# Tuning a minibinder against a DUF2383 protein

Our target is a DUF2383 domain-containing protein from Actinomycetota.

Target sequence: MSADAVNPRRELLEAFAEGIDRIGEALADLGAAYELLDETSGEHLEAQLFRPVQAAYGRSQRAHNDFAERVGLPTRSFTAPGGGAPSRGVTGLVAAALDSIEQGDDTLVSLQDSMMLVELGDRELRSAVAEVRRHLDEAVKHAGPFLSTLGR

Starting binder: SLLGLDFTKKTPESAKRNLHVIRQYFNLSQGQEDGEDEELDEALIEVIQRALAAGDFEPKHQRQLQGYLDEILERVAQ

Predicted starting complex, target first:
């Protein structure tokens, strides 16, 4: 338990930031996959997977820091890490990205289900989390069809 | 100078670093309300235009940067 255990909004932001970091990892792996693809397949990955995750990452960072400012807590910088090794191949990198998306979404679901967003957040943060989850869901729905096209 | 980018170096490593930095700032530009961060939008437009003019990127990266620029310009025009 950190020294800030009595500040539950700080705990909310820390949990949210963990989810944001998982989204950033997904984006990095999709970027690495993009670099391995030819122009046509790369355009499909970008439109169907990368752009929705990029939108989720950007929106979540802004929501985190806007809420921190509204409640007088420190903001945080978010930098996407380097992606996974090219030797994992496009299919391996997309699979890793989807796993990271699932972990990020699980964090957001936990915040929604545990009442933290209701009791500690505000309307703007709750709305933003829902929007982020819609972007992640969009990417997940496209993943199967995208991977199918690579096998043909 | 803007966003700390320098286009005078013409090496593949410099182009890769510039692309990485542009992507990071474009990520930050996502999800903003119209006009909320006008300074970032203006800086991104100028930096991306300079990057495209430098011509140091592979065709797929040129297309990606052009897409970023088009999106920002559309948002600003709203």
């Amino acid at each position: 338990m950190s020294a800030d255990a009595v500040n539950p909004r700080r705990e909310l932001l820390e949990a949210f930031a963990e989810g944001i970091d998982r989204i950033g990892e997904a984006l990095a792996d999709l970027g690495a996959a993009y670099e391995l693809l030819d122009e046509t397949s790369g355009e499909h990955l970008e439109a169907q997977l990368f752009r929705p995750v990029q939108a989720a990452y950007g929106r979540s960072q802004r929501a985190h820091n806007d809420f921190a400012e509204r409640v007088g807590l420190p903001t945080r910088s978010f930098t996407a890490p380097g992606g996974g090794a090219p030797s994992r191949g496009v299919t391996g990198l997309v699979a890793a990205a989807l796993d990271s998306i699932e972990q990020g979404d699980d964090t957001l679901v936990s915040l929604q289900d545990s009442m933290m967003l209701v009791e500690l957040g505000d309307r703007e943060l709750r709305s933003a989390v829902a929007e982020v989850r819609r972007h992640l869901d969009e990417a997940v729905k496209h993943a199967g069809p995208f991977l199918s096209t690579l096998g043909r | 100078s803007l966003l700390g980018l320098d286009f005078t170096k013409k090496t593949p490593e410099s182009a890769k670093r510039n692309l990485h930095v542009i992507r990071q700032y474009f990520n930050l530009s996502q999800g903003q309300e119209d006009g909320e961060d006008e300074e970032l939008d203006e800086a991104l437009i100028e930096v991306i235009q300079r990057a495209l003019a430098a011509g140091d990127f592979e065709p797929k990266h040129q297309r990606q940067l052009q897409g970023y620029l088009d999106e920002i310009l559309e948002r600003v025009a709203q």

Every structure and outcome here is a computed prediction, not a measurement.

## Step 1: Q64D/Y68K/E71D

We begin with Q64D/Y68K/E71D, and the predicted effect is strongly negative. In the parent sequence, our best design so far, these helix 3 residues hydrogen-bond to the target's Glu46 and Gln54 and form a salt bridge with its Arg51. The variant cannot be placed reliably; perhaps the shorter aspartates fall short of their partners.

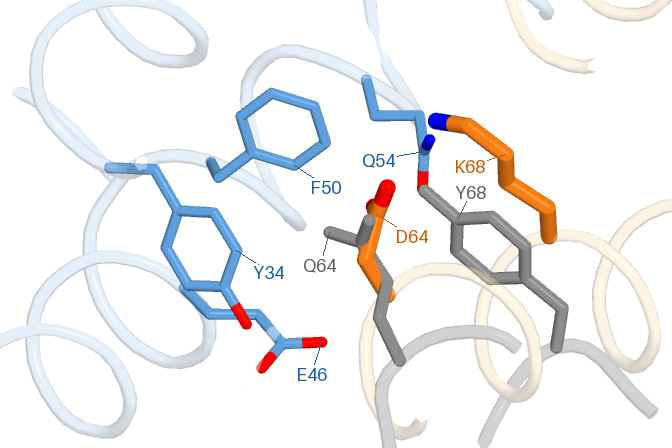
Q64D and Y68K near the target's Glu46 and Gln54, with old side chains gray, new ones orange and target residues blue. Throughout, dashed lines are the polar contacts of just the one model drawn; some don't hold up in repeat predictions, and the text doesn't count them.

## Step 2: F26W/L28M/Q32N

With F26W/L28M/Q32N, the modelled interaction gets much weaker. Originally, the binder's Phe26 rests against target Gln54, while its Leu28 and Gln32 engage target Arg62. No trustworthy complex emerges, so we cannot assign blame.

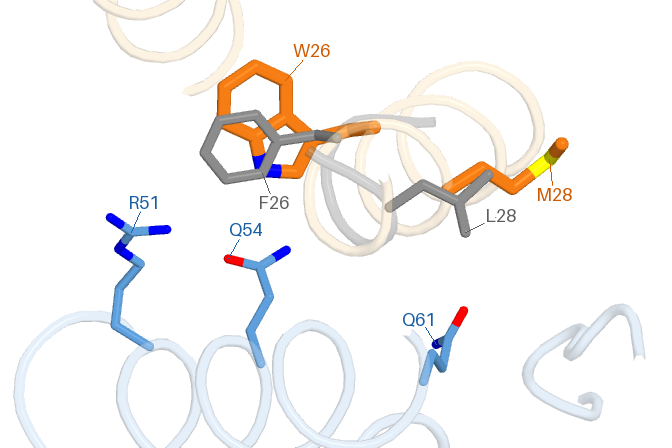
L28M and F26W beside target Arg51, Gln54 and Gln61.

## Step 3: Q49R

Q49R has an essentially neutral predicted effect. Neither side chain at this helix 2 position keeps hold of the target, and we retain the parent sequence.

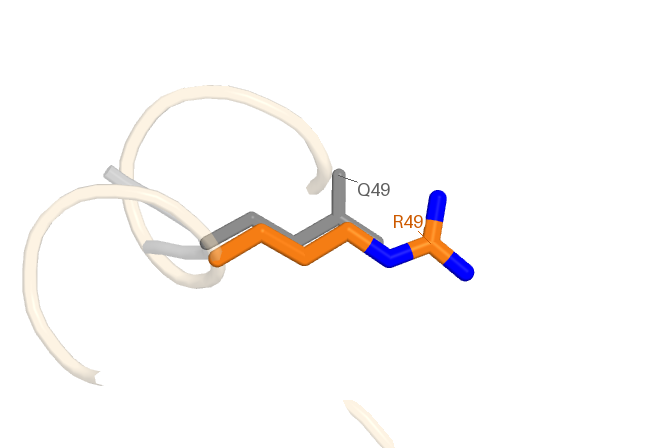
Q49R, with no target residue near enough to draw.

## Step 4: Q24I/H61S/Y68W

Q24I/H61S/Y68W makes the modelled interaction far weaker. Beforehand, the binder's Gln24 grazes target Phe78 to Ala80, its His61 hydrogen-bonds to target Glu35, and its Tyr68 to target Gln54. Serine may be too short, and tryptophan lacks tyrosine's hydroxyl, but the variant's placement is too uncertain to check.

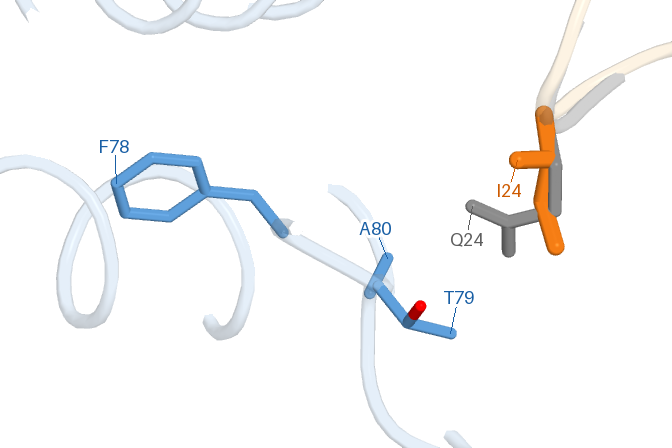
Q24I laid onto the earlier pose, by target Phe78, Thr79 and Ala80.

## Step 5: D37L

For D37L, the modelled interaction stays about level. The binder's loop aspartate only brushes target Arg62, and leucine finds no lasting partner. Binder Leu28 loses its backbone bond to that arginine, while a repulsion between binder Glu36 and target Asp66 disappears, possibly compensating. We leave this mutation behind.

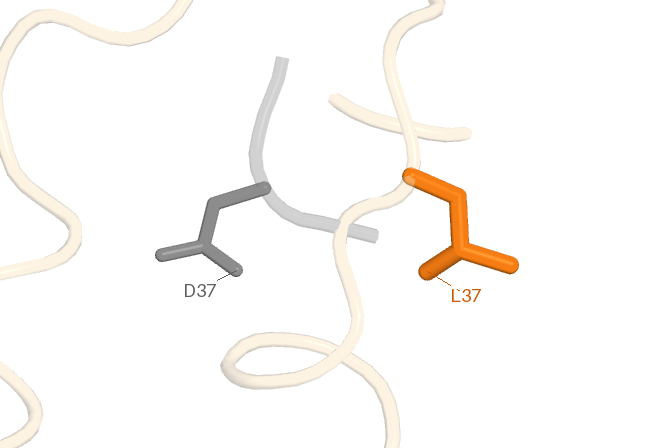
D37L, with the old binder laid onto the new pose and no target residue close by.

## Step 6: N27A

Now N27A, whose predicted effect is strongly positive. In helix 1, asparagine hydrogen-bonds to target Gln54 and leans on Tyr57; alanine simply nestles against Gln54. Meanwhile, the binder's His20 gains a backbone partner in target Ala80, and its Arg23 meets target Phe50. The smaller residue probably lets the helix seat better, which can outweigh a hydrogen bond. This becomes the parent sequence.

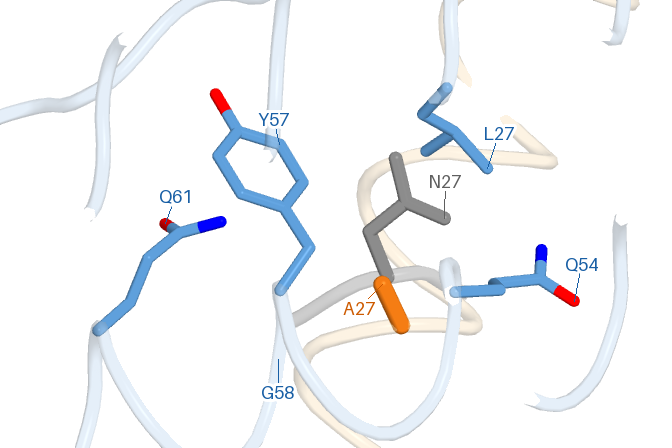
N27A among target Gln54, Tyr57, Gly58 and Gln61.

## Step 7: F26E/A27N/Q30Y

Under F26E/A27N/Q30Y, the modelled interaction weakens sharply. Locally things look attractive: binder Glu26 turns packing against target Arg51 into a salt bridge, and binder Tyr30 trades a backbone bond with target Ala55 for broader packing. But with asparagine back, the Ala80 and Phe50 contacts gained in step 6 vanish, suggesting again that position 27 needs to be small.

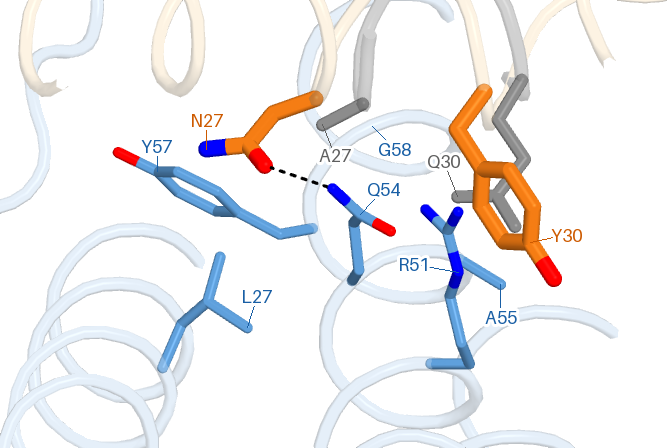
Q30Y and A27N near target Arg51, Gln54, Ala55 and Tyr57.

## Step 8: A15R/R23M/F26Y

The predicted effect of A15R/R23M/F26Y is negative. Binder Met23 gives up arginine's salt bridge to target Glu35 and only skims Phe50. The binder's Tyr26 keeps target Gln54 but loses Arg51, and position 15 remains unengaged. Hydrogen bonds to target Ala80 also go, so helix 1 may be loosening.

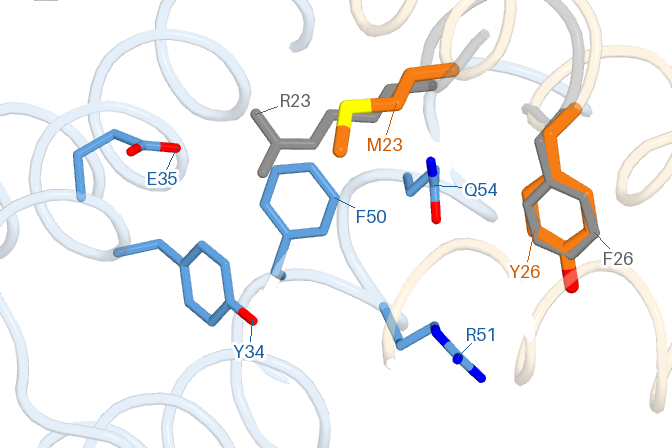
R23M and F26Y by target Glu35, Phe50, Arg51 and Gln54.

## Step 9: G31E/H61N/R63A

G31E/H61N/R63A leaves the modelled interaction much weaker, with no dependable arrangement to inspect. Alanine cannot replace binder Arg63's salt bridges to target Glu39 and Glu43. Binder His61's bond to target Glu35 is also at risk, and glutamate at 31 might crowd target Gly58, Arg59 and Arg62.

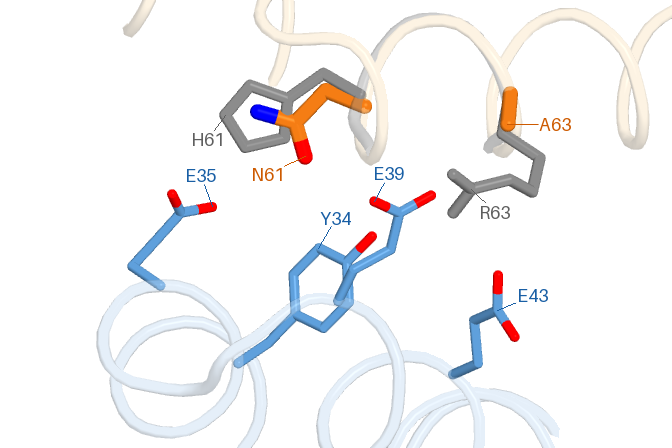
R63A and H61N laid onto the earlier pose, near target Glu35, Glu39 and Glu43.

## Step 10: R23Y/Q30M/Q32S

With R23Y/Q30M/Q32S, the modelled interaction gets stronger. Binder Tyr23 drops the salt bridge to target Glu35 but stays against Phe50, a natural partner for an aromatic ring. Binder Met30 exchanges a hydrogen bond for packing across target Gln54 and Ala55, while binder Ser32 eases away from target Arg62. The binder's Lys16 and Lys60 now lie against target Glu35. We carry all three mutations forward without knowing which helps most.

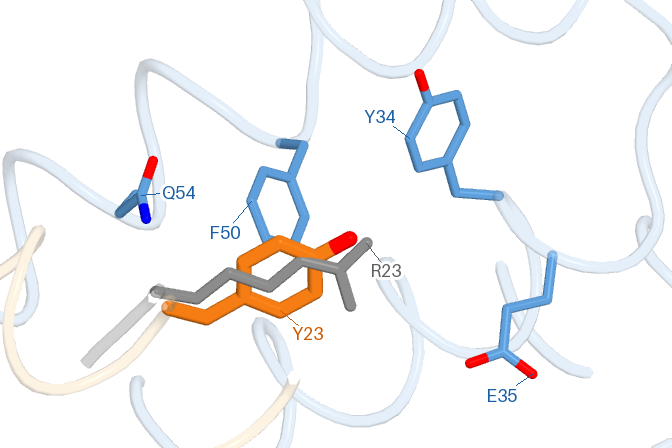
R23Y beside target Tyr34, Glu35, Phe50 and Gln54.

## Step 11: Y23L/Q24M/L40Y

Next comes Y23L/Q24M/L40Y, with a strongly negative predicted effect. Binder Leu23 no longer reaches target Phe50. Binder Met24 abandons glutamine's hydrogen bond to target Ala80 for the target's Leu27 and Tyr57, and position 40 stays marginal. Hydrophobicity alone seems a poor substitute for the lost contacts.

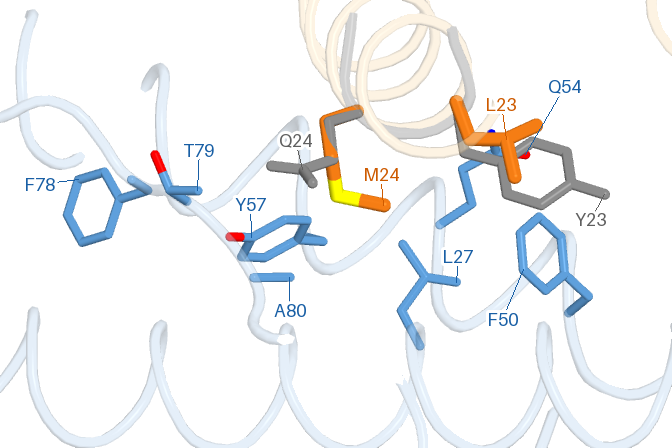
Q24M and Y23L near target Leu27, Phe50, Tyr57 and Ala80.

## Step 12: Y68E

Y68E alone weakens the modelled interaction greatly. The binder's tyrosine hydrogen-bonds to target Gln54, whereas glutamate hardly reaches it. This helix 3 position probably needs a polar tip held well out, as the ring provides.

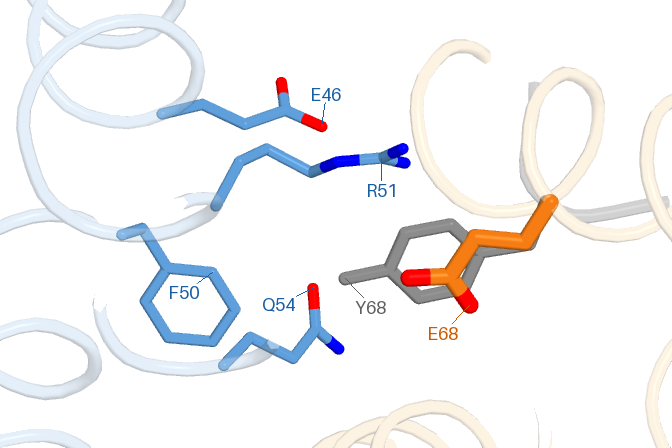
Y68E near target Glu46, Phe50, Arg51 and Gln54.

## Step 13: A15M

A15M leaves the modelled interaction practically unchanged. Neither residue engages the target consistently from this spot in helix 1, so the parent sequence stands.

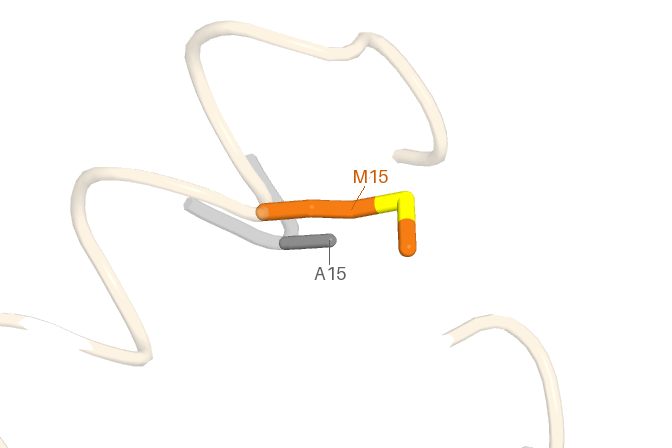
A15M, with no target residue within drawing distance.

## Step 14: Y23Q/G31E/K60I

For Y23Q/G31E/K60I, the predicted effect is heavily negative. Binder Lys60 had hydrogen-bonded to the backbone of target Tyr34, Glu35 and Leu37, which isoleucine's side chain cannot do. The binder also loses its ring against target Phe50, and its Gly31 gains bulk. Without a credible complex, we cannot separate these causes.

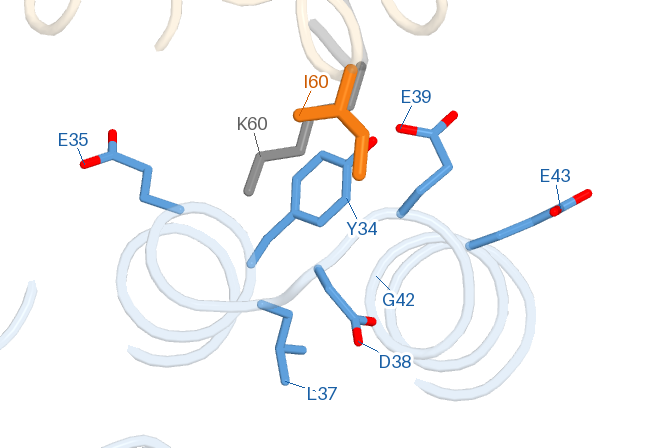
K60I laid onto the earlier pose, by target Tyr34, Glu35 and Leu37.

## Step 15: E71L

With E71L, the modelled interaction gets weaker. The binder's glutamate forms a salt bridge with target Arg51, which leucine merely grazes. Helix 1 contacts reshuffle too, but the missing charge pair is the simplest explanation.

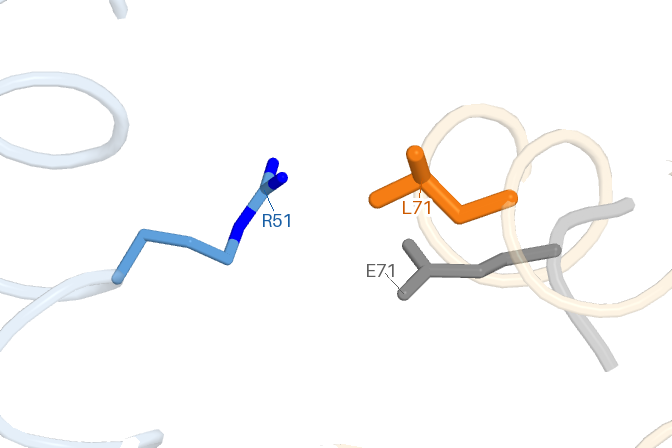
E71L opposite target Arg51.

## Step 16: K16R/K60N/H61T

The predicted effect of K16R/K60N/H61T is strongly negative. Binder Arg16 keeps its charge yet loses the salt bridge to target Glu35. Binder Asn60 still bonds to the target's backbone but lets go of Glu35, and binder Thr61 retreats from target Tyr34. Together, these losses plausibly loosen the whole patch.

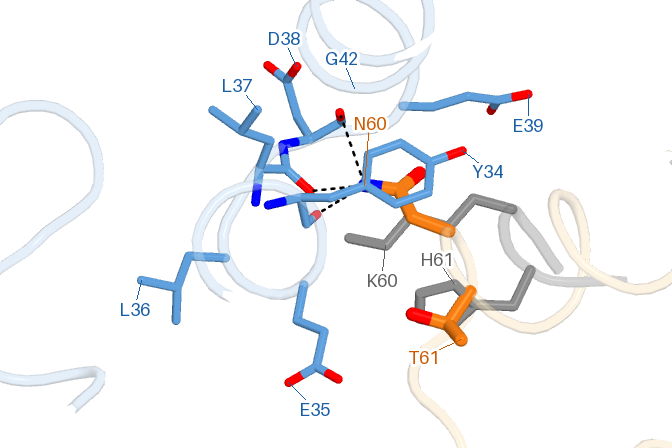
K60N and H61T beside target Tyr34, Glu35, Leu37 and Asp38.

## Step 17: K16F

K16F makes the modelled interaction much weaker. Phenylalanine cannot reproduce the binder lysine's salt bridge to target Glu35, and no convincing placement is found. A bulky, uncharged ring likely suits this acidic neighbour poorly.

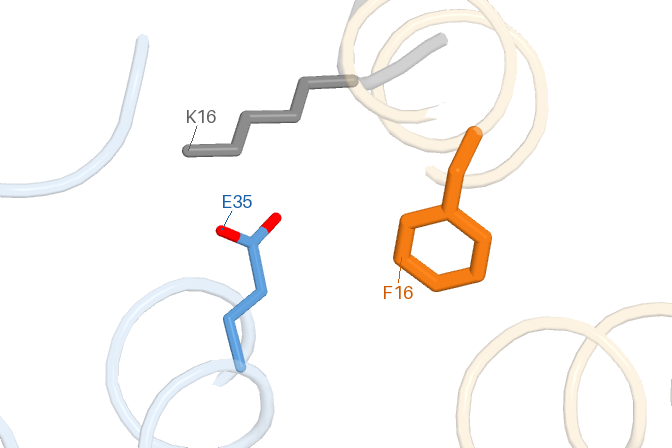
K16F laid onto the earlier pose, next to target Glu35.

## Step 18: H20K/Q24E/S29W

For H20K/Q24E/S29W, the predicted effect is positive. The binder's Lys20 and Glu24 preserve their predecessors' packing and backbone bonds with target Ala80, and its Trp29, like serine, only brushes target Arg62. Nearby, the binder's Leu28 and Ser32 close on that arginine, and its Gly31 backbone bonds to target Arg59. The gain may therefore be indirect. We adopt all three mutations.

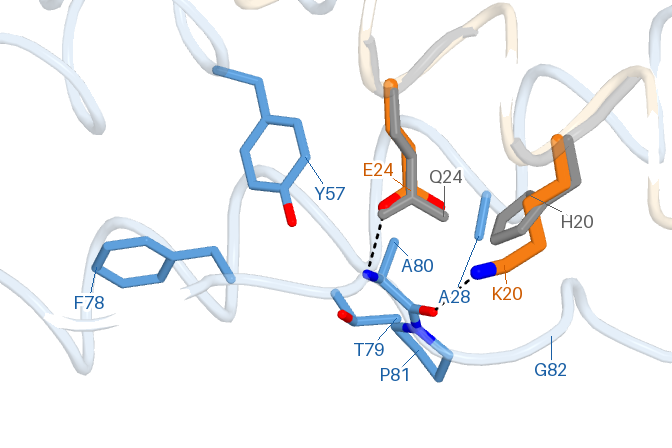
Q24E and H20K near target Tyr57 and the loop from Phe78 to Gly82.

## Step 19: E24Q

E24Q has a roughly neutral predicted effect. Binder Gln24 keeps the bond to target Ala80 and adds contact with Thr79, while binder Lys20 lets go of Ala80. The charge at 24 thus appears dispensable, and we keep the parent sequence.

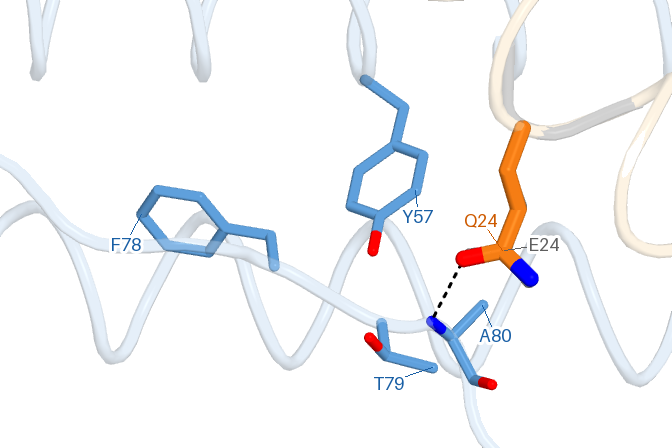
E24Q by target Tyr57, Phe78, Thr79 and Ala80.

## What the target wants

The best design comes from step 18. It carries H20K/R23Y/Q24E/N27A/S29W/Q30M/Q32S, and its modelled interaction is far stronger than the starting binder's.

Final sequence: SLLGLDFTKKTPESAKRNLKVIYEYFALWMGSEDGEDEELDEALIEVIQRALAAGDFEPKHQRQLQGYLDEILERVAQ

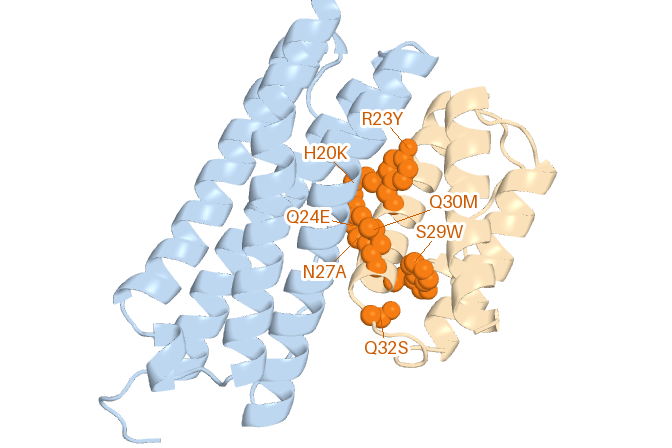
The final complex, with the target pale blue, the binder pale orange and side chains changed from the start as orange spheres.

On binder helix 1, the predictions favor a small residue at 27 against target Gln54, the clearest single gain, and lysine at 16 beside target Glu35. With less certainty, since these mutations come in groups, they favor an aromatic ring at 23 against target Phe50, methionine at 30 over target Ala55, and polar residues at 20 and 24 facing the backbone of target Ala80.

On binder helix 3, they favor tyrosine at 68 for target Gln54 and an acid at 71 for target Arg51. The binder's Lys60, His61, Arg63 and Gln64 also look worth keeping, as polar partners for the target's Tyr34, Glu35, Glu39 and Glu46, although none is tested alone.

What the predictions discourage is asparagine at binder position 27, glutamate at 68, and hydrophobic replacements for the charges at 16 and 71. Mutations away from the target, as at 15 and 49, offer little.